# Mutations of an antibody Fv against a DUF2508 domain-containing protein from Eubacteriales

Target sequence: MLKKLLNRPTGYETRAISFRREYAELTDRLETIRTNFDNVSDESVIDALIYEENAVLCRLSALYRKARESGIRLEFPDEFSIK

Starting Fv, numbered sequentially along each chain: VH: QVQLQESGPGLVKPSETLSLTCTVSGGSIRGGSAAWGWIRQPPGKGLEWIGSIRASGSTNYNPSLKSRVTISVDTSKNQFSLKMNSMTAADTAVYYCARGQPFVGFFNPDEQPLYFDYWGQGTLVTVSS VL: QSALTQPPSVSGAPGQRVAISCTGSSANIGGGNAVHWYQQLPRTAPKLLIYGSSRRYSGVPDRFSGSQSGTSASLVITGLQPEDEADYFCQSYDSSLSAQVFGTGTKVTVL

Predicted structure:
């Protein structure tokens, strides 16, 4: 119990981890949607992809705004600075 | 694969109007939320965004150039165009068309942060008498 | 002057690491706008490498990586190859200029 409490991430660290996870999920989704645009010609499928793309972009904008309001810096450390 | 190709005259006289067309093939201008852009590069120098247009006809212009720039789109021909009035020697540059994709940032109807994932090969425009 | 400033040149031997900085302001990178990176080989059009500050575009080798902190961004090339010799540009949106803005450009030389 004490060891768990001493190793517990801070509120900033927890929000930063959550931010990076959601960012990765949304950007993966955005990449998939945009790849599908390049490979589809069906008009109704195109229209559906437009709605999905707009939803992901809105969520990304909300994520960035929430991080700014919470004092979480928009930082993406490169792989070498971590290792 | 989406391809973009610029076309138009390579030589323009001072004070005249530049007119360029970008033809899109292997994809549709209507596809997605793209903003179709014009970007120029003076020889040996950096890149300057001129403006962009969505399939709807909605435009965003670099305010430093807005007074003499018009961008238009013809979705039936899968083309978009640039007109730039009052050309001078300072406007000599390679002109690129490019597909801009929205990405996160500050959003309002008059601002759209973009990245450019497909580019034409560029066309040199020289302003000389 | 330019809203995004880059060093004019950097160099490295094959296999080494080079880093290219892109220095902005609160009107662009510091305001929460993403940074994108382009490679321009001699006499060719720019080619997208990194979008969203850290996301590699399709087909870009994993030796290219991007990061952003504060009002600045960085492109890192590891395992430098002769074909990486090119000009590199950062790009973002600037709210005070109401424009897409490109960095001043960096020539990477492979020794």

All structures and binding effects reported here were computed, and none were measured.

## Heavy Y115I and light S53A

Heavy Y115I with light S53A weakened the predicted interaction with the target. Heavy Y115, in CDR-H3, had hydrogen-bonded to target R34, while light S53, in CDR-L2, had rested against target F76. Each mutation removed a hydroxyl, but the mutant could not be placed reliably, and their effects could not be separated.

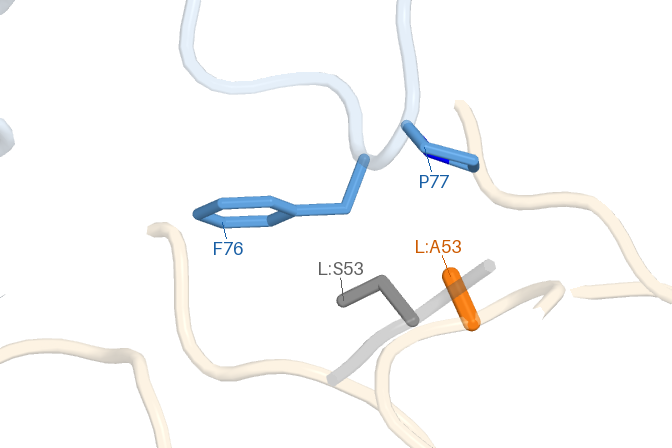
Light S53A near target F76 and P77, with the old side chain gray, the new one orange and target residues blue. These views use one predicted model apiece and draw its polar contacts as dashes; the discussion ignores those that don't recur across predictions.

## Light R55A

Against the running best, still the starting design, light R55A likely lost heavily on binding. This CDR-L2 arginine had lain along target T27 and D28, hydrogen-bonding to T27 and forming salt bridges with D28 and E31. The mutant's binding mode was uncertain, but alanine presumably lacked the reach and polar groups to engage this acidic patch.

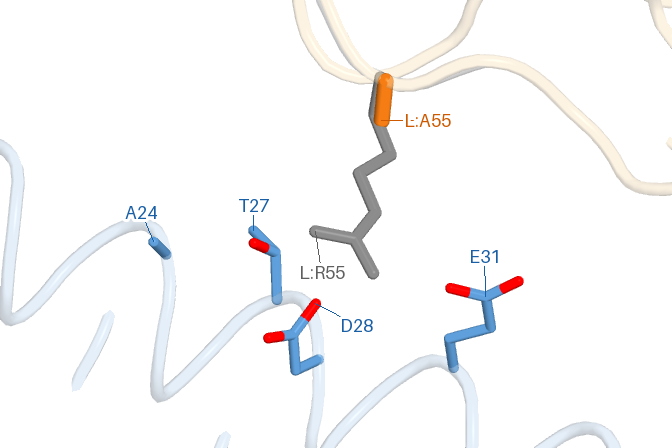
Light R55A, overlaid on the earlier design's pose, with target A24, T27, D28 and E31.

## Heavy P102K

Put simply, heavy P102K made the modelled binder stick much less tightly. The CDR-H3 proline had hydrogen-bonded through its backbone to target R34. No dependable pose emerged for the mutant. Lysine may have loosened a loop that proline restrained, while also bringing positive charge near the target arginine.

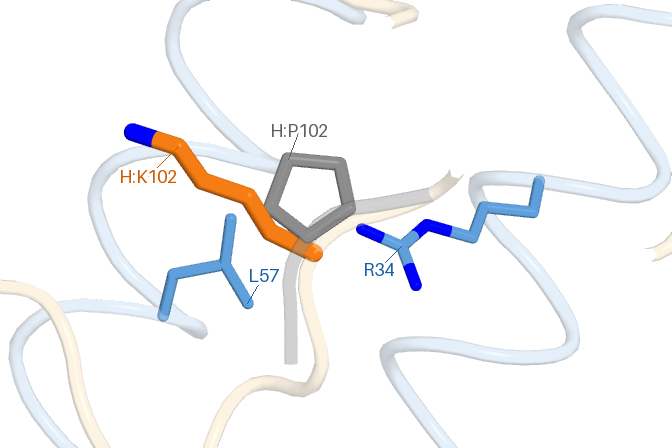
Heavy P102K, overlaid on the earlier design's pose, with target R34 and L57.

## Heavy Y115D

The notable point about heavy Y115D was that it weakened predicted binding. Aspartate might in principle have replaced the tyrosine's hydrogen bond to target R34 with a salt bridge, yet the complex could not be modelled with confidence. The position probably needed the length or aromatic bulk of tyrosine more than a complementary charge.

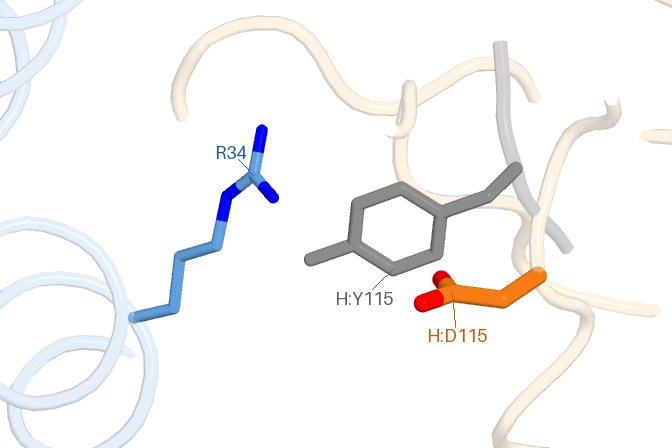
Heavy Y115D beside target R34.

## Heavy S33D and F107Y

Compared with the running best, heavy S33D with F107Y likely lost by a wide margin. Heavy S33, in CDR-H1, had hydrogen-bonded to target E53 through both backbone and side chain, whereas heavy F107, in CDR-H3, had only grazed target S61. Repulsion between the new aspartate and target E53 was plausible, but the pose was unresolved and neither mutation was tested alone.

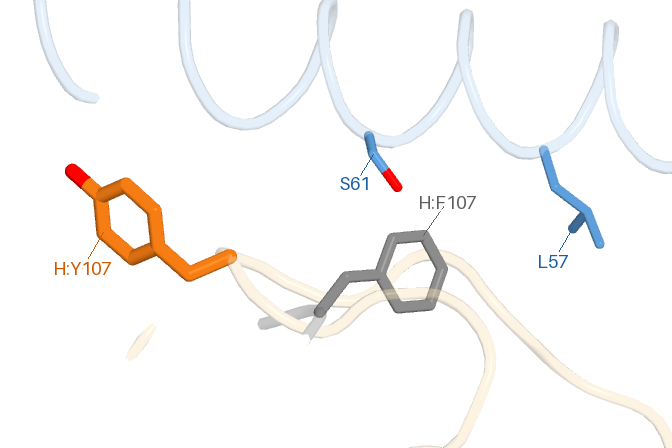
Heavy F107Y, overlaid on the earlier design's pose, with target L57 and S61.

## Light R55H

In short, light R55H was predicted to make the binder hold the target more tightly. Histidine gave up the arginine's salt bridges but stayed against target T27 and D28 and hydrogen-bonded to T27, D28 and E31. Light S58 also gained a backbone hydrogen bond to target E31. A compact polar ring apparently suited this patch better than a long, charged side chain. The mutant became the running best.

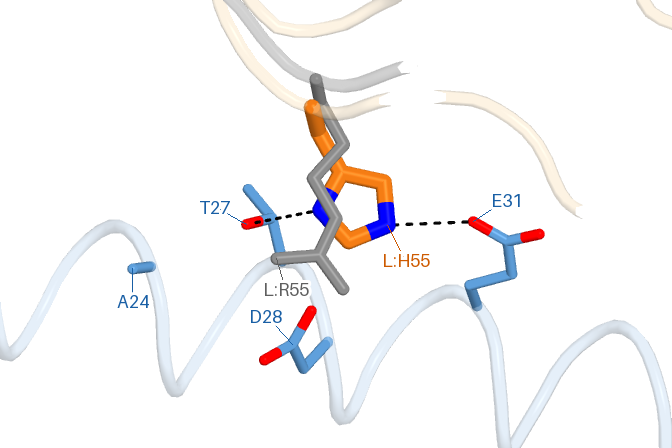
Light R55H with target A24, T27, D28 and E31.

## Heavy P102Y and Y118Q

Heavy P102Y with Y118Q greatly weakened the computed interaction. Heavy Y102 kept the backbone hydrogen bond to target R34, while heavy Q118, in CDR-H3, lost the tyrosine's marginal contact with target D38. The binder shifted, and heavy F103 left target Y23, T27 and L30. Gains elsewhere, including a salt bridge from heavy R30 to target D47 and contact between heavy F106 and target R73, did not compensate. The shift was consistent with proline shaping the loop, although the second mutation may have contributed.

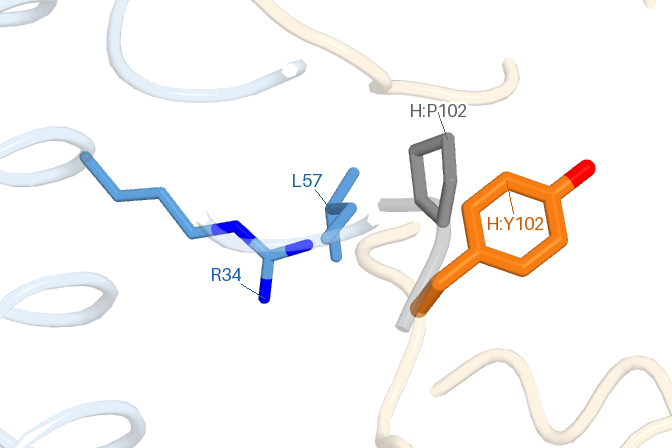
Heavy P102Y with target R34 and L57.

## Light Y51W

Against the running best, light Y51W likely lost badly on binding. This framework tyrosine, just before CDR-L2, had leaned on target E31 and hydrogen-bonded to it. Tryptophan only brushed target T27 and E31, and the binder moved, separating heavy F103 from target T27, heavy V104 from target Y64 and light R17 from target D78. The larger ring seemed poorly accommodated in this background.

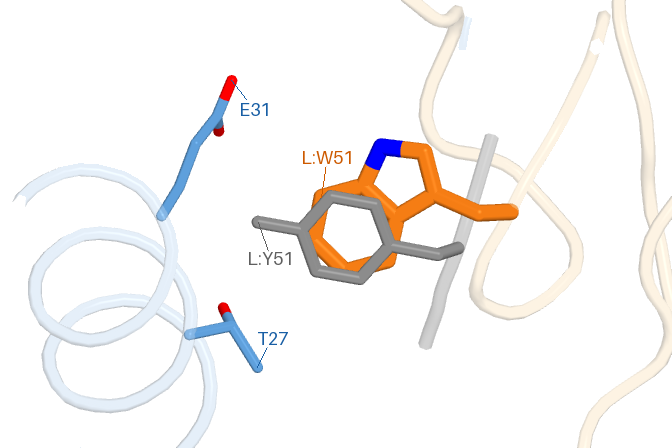
Light Y51W with target T27 and E31.

## Heavy S33N and R54Y

Put simply, heavy S33N with R54Y tightened the binder's predicted grip. Where serine had hydrogen-bonded to target E53, asparagine lay against E53 and hydrogen-bonded to target N54. Heavy position 54, in CDR-H2, made no lasting target contact as either arginine or tyrosine. The longer neutral amide at heavy 33 offered the more visible explanation, though it was not isolated. Both mutations entered the running best.

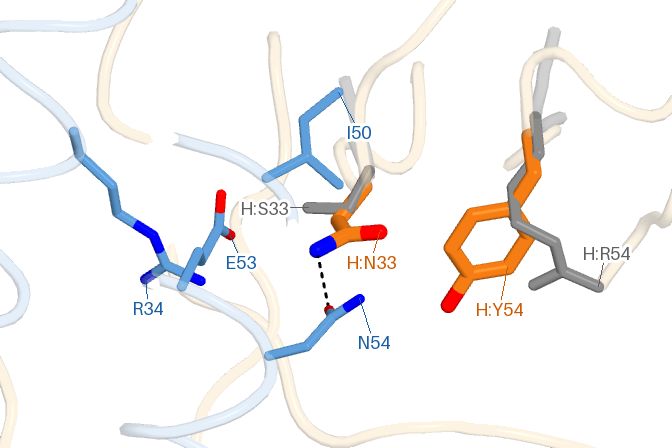
Heavy S33N and R54Y with target R34, I50, E53 and N54.

## Light Y51W with heavy N33 and Y54 in place

On the updated running best, light Y51W sharply weakened the predicted interaction. The tyrosine had still been touching and hydrogen-bonding to target E31, and its replacement left no trustworthy pose. The heavy-chain changes had evidently not made tryptophan easier to accommodate.

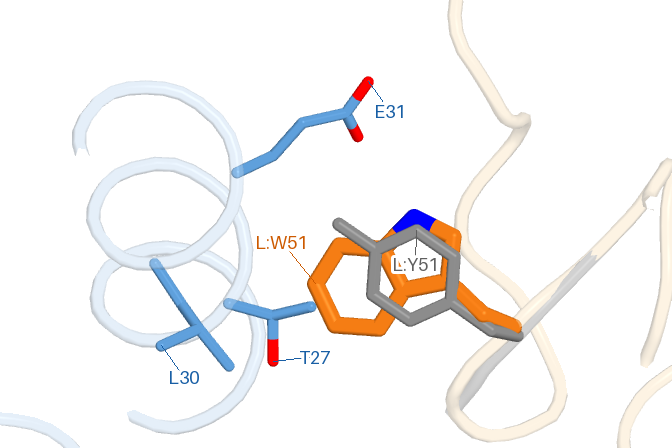
Light Y51W, overlaid on the earlier design's pose, with target T27, L30 and E31.

## Light H55R

Set against the running best, the reversion light H55R likely lost by a large margin. Arginine restored salt bridges to target D28 and E31, where histidine had made hydrogen bonds, and heavy P102 gained contact with target L57. However, light R56 lost its salt bridge to target E79, and light S58 and Q68 lost backbone hydrogen bonds to target E31 and F76, respectively. Histidine's advantage therefore seemed to lie in letting neighbouring residues engage.

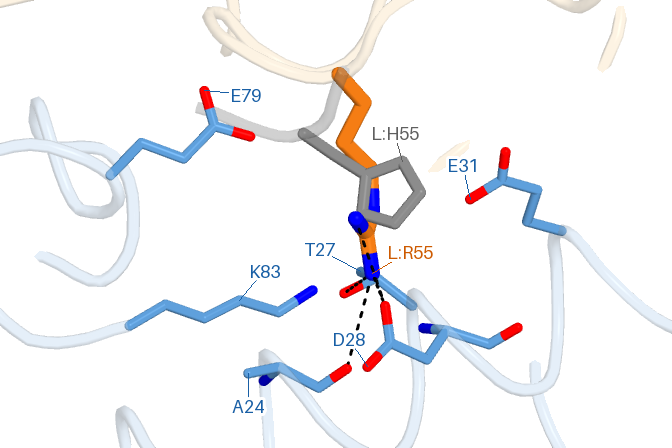
Light H55R with target A24, T27, D28, E31, E79 and K83.

## Heavy V104I and G105F

In plain terms, heavy V104I with G105F made the modelled binder stick less tightly. Both CDR-H3 positions had touched the target only lightly in the running best. Heavy I104 now pressed against target L60, S61 and Y64, while heavy F105 met target L57 and C58 and made a backbone hydrogen bond to S61. Light G31 also gained a backbone hydrogen bond to target R68. These richer contacts did not explain the loss; replacing a flexible glycine may have strained the loop.

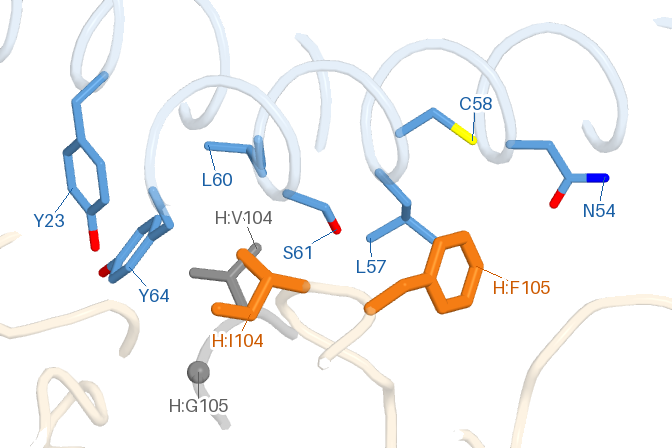
Heavy V104I and G105F with target Y23, N54, L57, C58, L60, S61 and Y64.

## Heavy F103T and F107H

Heavy F103T with F107H weakened the predicted interaction. Heavy F103, in CDR-H3, had covered target Y23, T27 and L30, whereas threonine made no persistent contact. Heavy 107 had no stable contact before or after, and heavy F106 newly reached target R68. Removing the aromatic ring from a largely nonpolar patch was the likelier cause, though the pairing left this unproven.

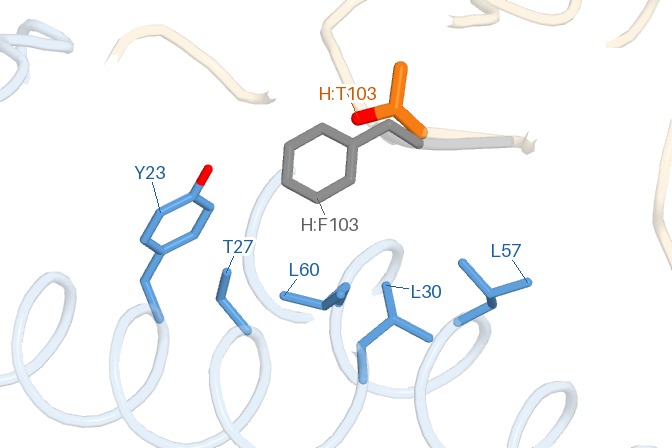
Heavy F103T with target Y23, T27, L30, L57 and L60.

## Heavy P102A

Against the running best, heavy P102A likely fared far worse on binding. Alanine could in principle have kept the backbone hydrogen bond to target R34, but no reliable complex was obtained. Since this small, neutral residue was also disfavoured, bulk and charge alone could not account for the results here. Proline's restraint on the backbone was the simplest common explanation.

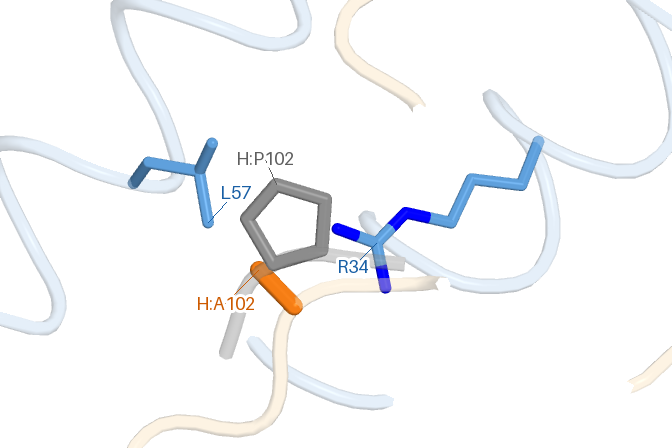
Heavy P102A with target R34 and L57.

## Heavy Y115S and light A34F

Put simply, heavy Y115S with light A34F was expected to make the binder stick far less tightly. Serine was probably too short to reproduce the tyrosine's hydrogen bond to target R34. Light A34, in CDR-L1, had just skimmed target Y23, and phenylalanine may have crowded it. With the pose uncertain, neither explanation could be confirmed.

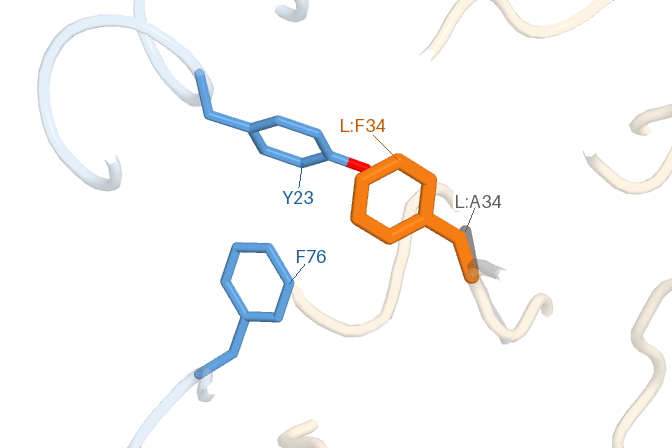
Light A34F, overlaid on the earlier design's pose, with target Y23 and F76.

## Heavy F106P and light Y51W

Heavy F106P with light Y51W strengthened the predicted interaction. Light W51 kept the tyrosine's hydrogen bond to target E31 and spread across target T27, L30 and E31, while light H55 also settled against E31. In CDR-H3, heavy F106 had brushed target Y64 and R68, and proline retained only the faint R68 contact.

Tryptophan alone had been strongly disfavoured on this same background, so the proline changed the result, perhaps by reshaping CDR-H3 so that the larger ring could fit. Heavy F106P was never tested alone, leaving its independent effect unknown. Both mutations were carried forward.

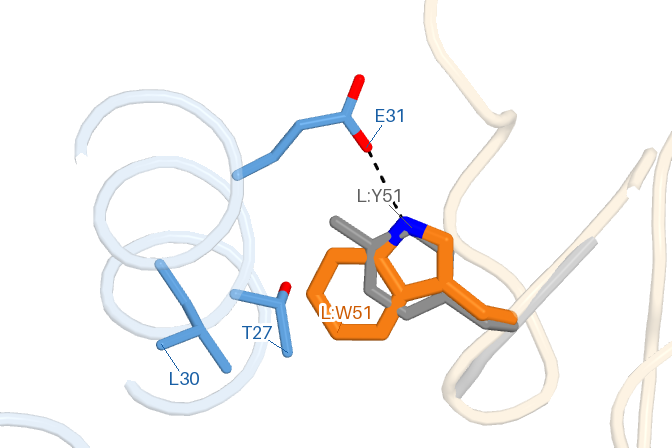
Light Y51W with target T27, L30 and E31.

## The resulting design

The best design overall carried heavy S33N, R54Y and F106P with light Y51W and R55H. Its interface was modelled with confidence, and its predicted binding far exceeded that of the starting Fv.

Final sequence: VH: QVQLQESGPGLVKPSETLSLTCTVSGGSIRGGNAAWGWIRQPPGKGLEWIGSIYASGSTNYNPSLKSRVTISVDTSKNQFSLKMNSMTAADTAVYYCARGQPFVGPFNPDEQPLYFDYWGQGTLVTVSS VL: QSALTQPPSVSGAPGQRVAISCTGSSANIGGGNAVHWYQQLPRTAPKLLIWGSSHRYSGVPDRFSGSQSGTSASLVITGLQPEDEADYFCQSYDSSLSAQVFGTGTKVTVL

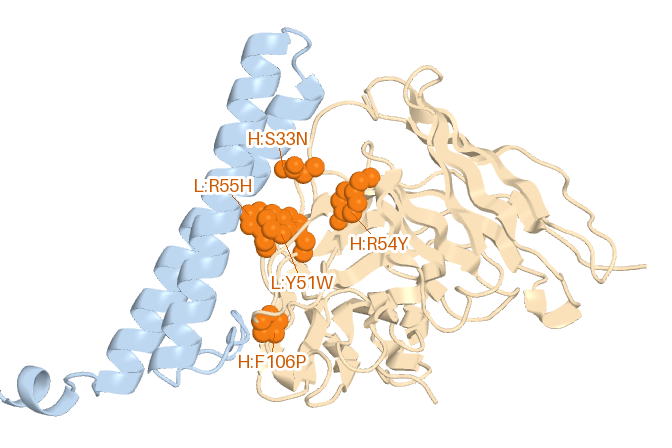
The whole final complex, with the target pale blue, the binder pale orange and side chains that differ from the start shown as orange spheres.

## What the predictions favoured against this target

The predictions favoured aromatic cover for target Y23, T27 and L30, supplied by heavy F103, and a compact hydrogen-bonding histidine at light 55 for target D28 and E31. Tryptophan at light 51 bridged these patches but was favoured only alongside heavy P106. Target R34 was best served by proline at heavy 102 and tyrosine at heavy 115. Beside target E53 and N54, the preferred design carried a neutral amide at heavy 33.

Other final contacts were less thoroughly probed. Heavy V104 and F107 lay against the target helix spanning L60 to R65, and heavy R99 paired with target D38. The target's C-terminal loop met light S53 and Q68 at F76, light R17 and R56 at D78 and E79, and light S65, V76 and T78 at F80.

The predictions argued against replacing heavy P102 or Y115, and against alanine or arginine at light 55. With less certainty, because the mutations came in pairs, they also disfavoured an acid at heavy 33, a small side chain at heavy 103, and added bulk at heavy 104 and 105 or light 34.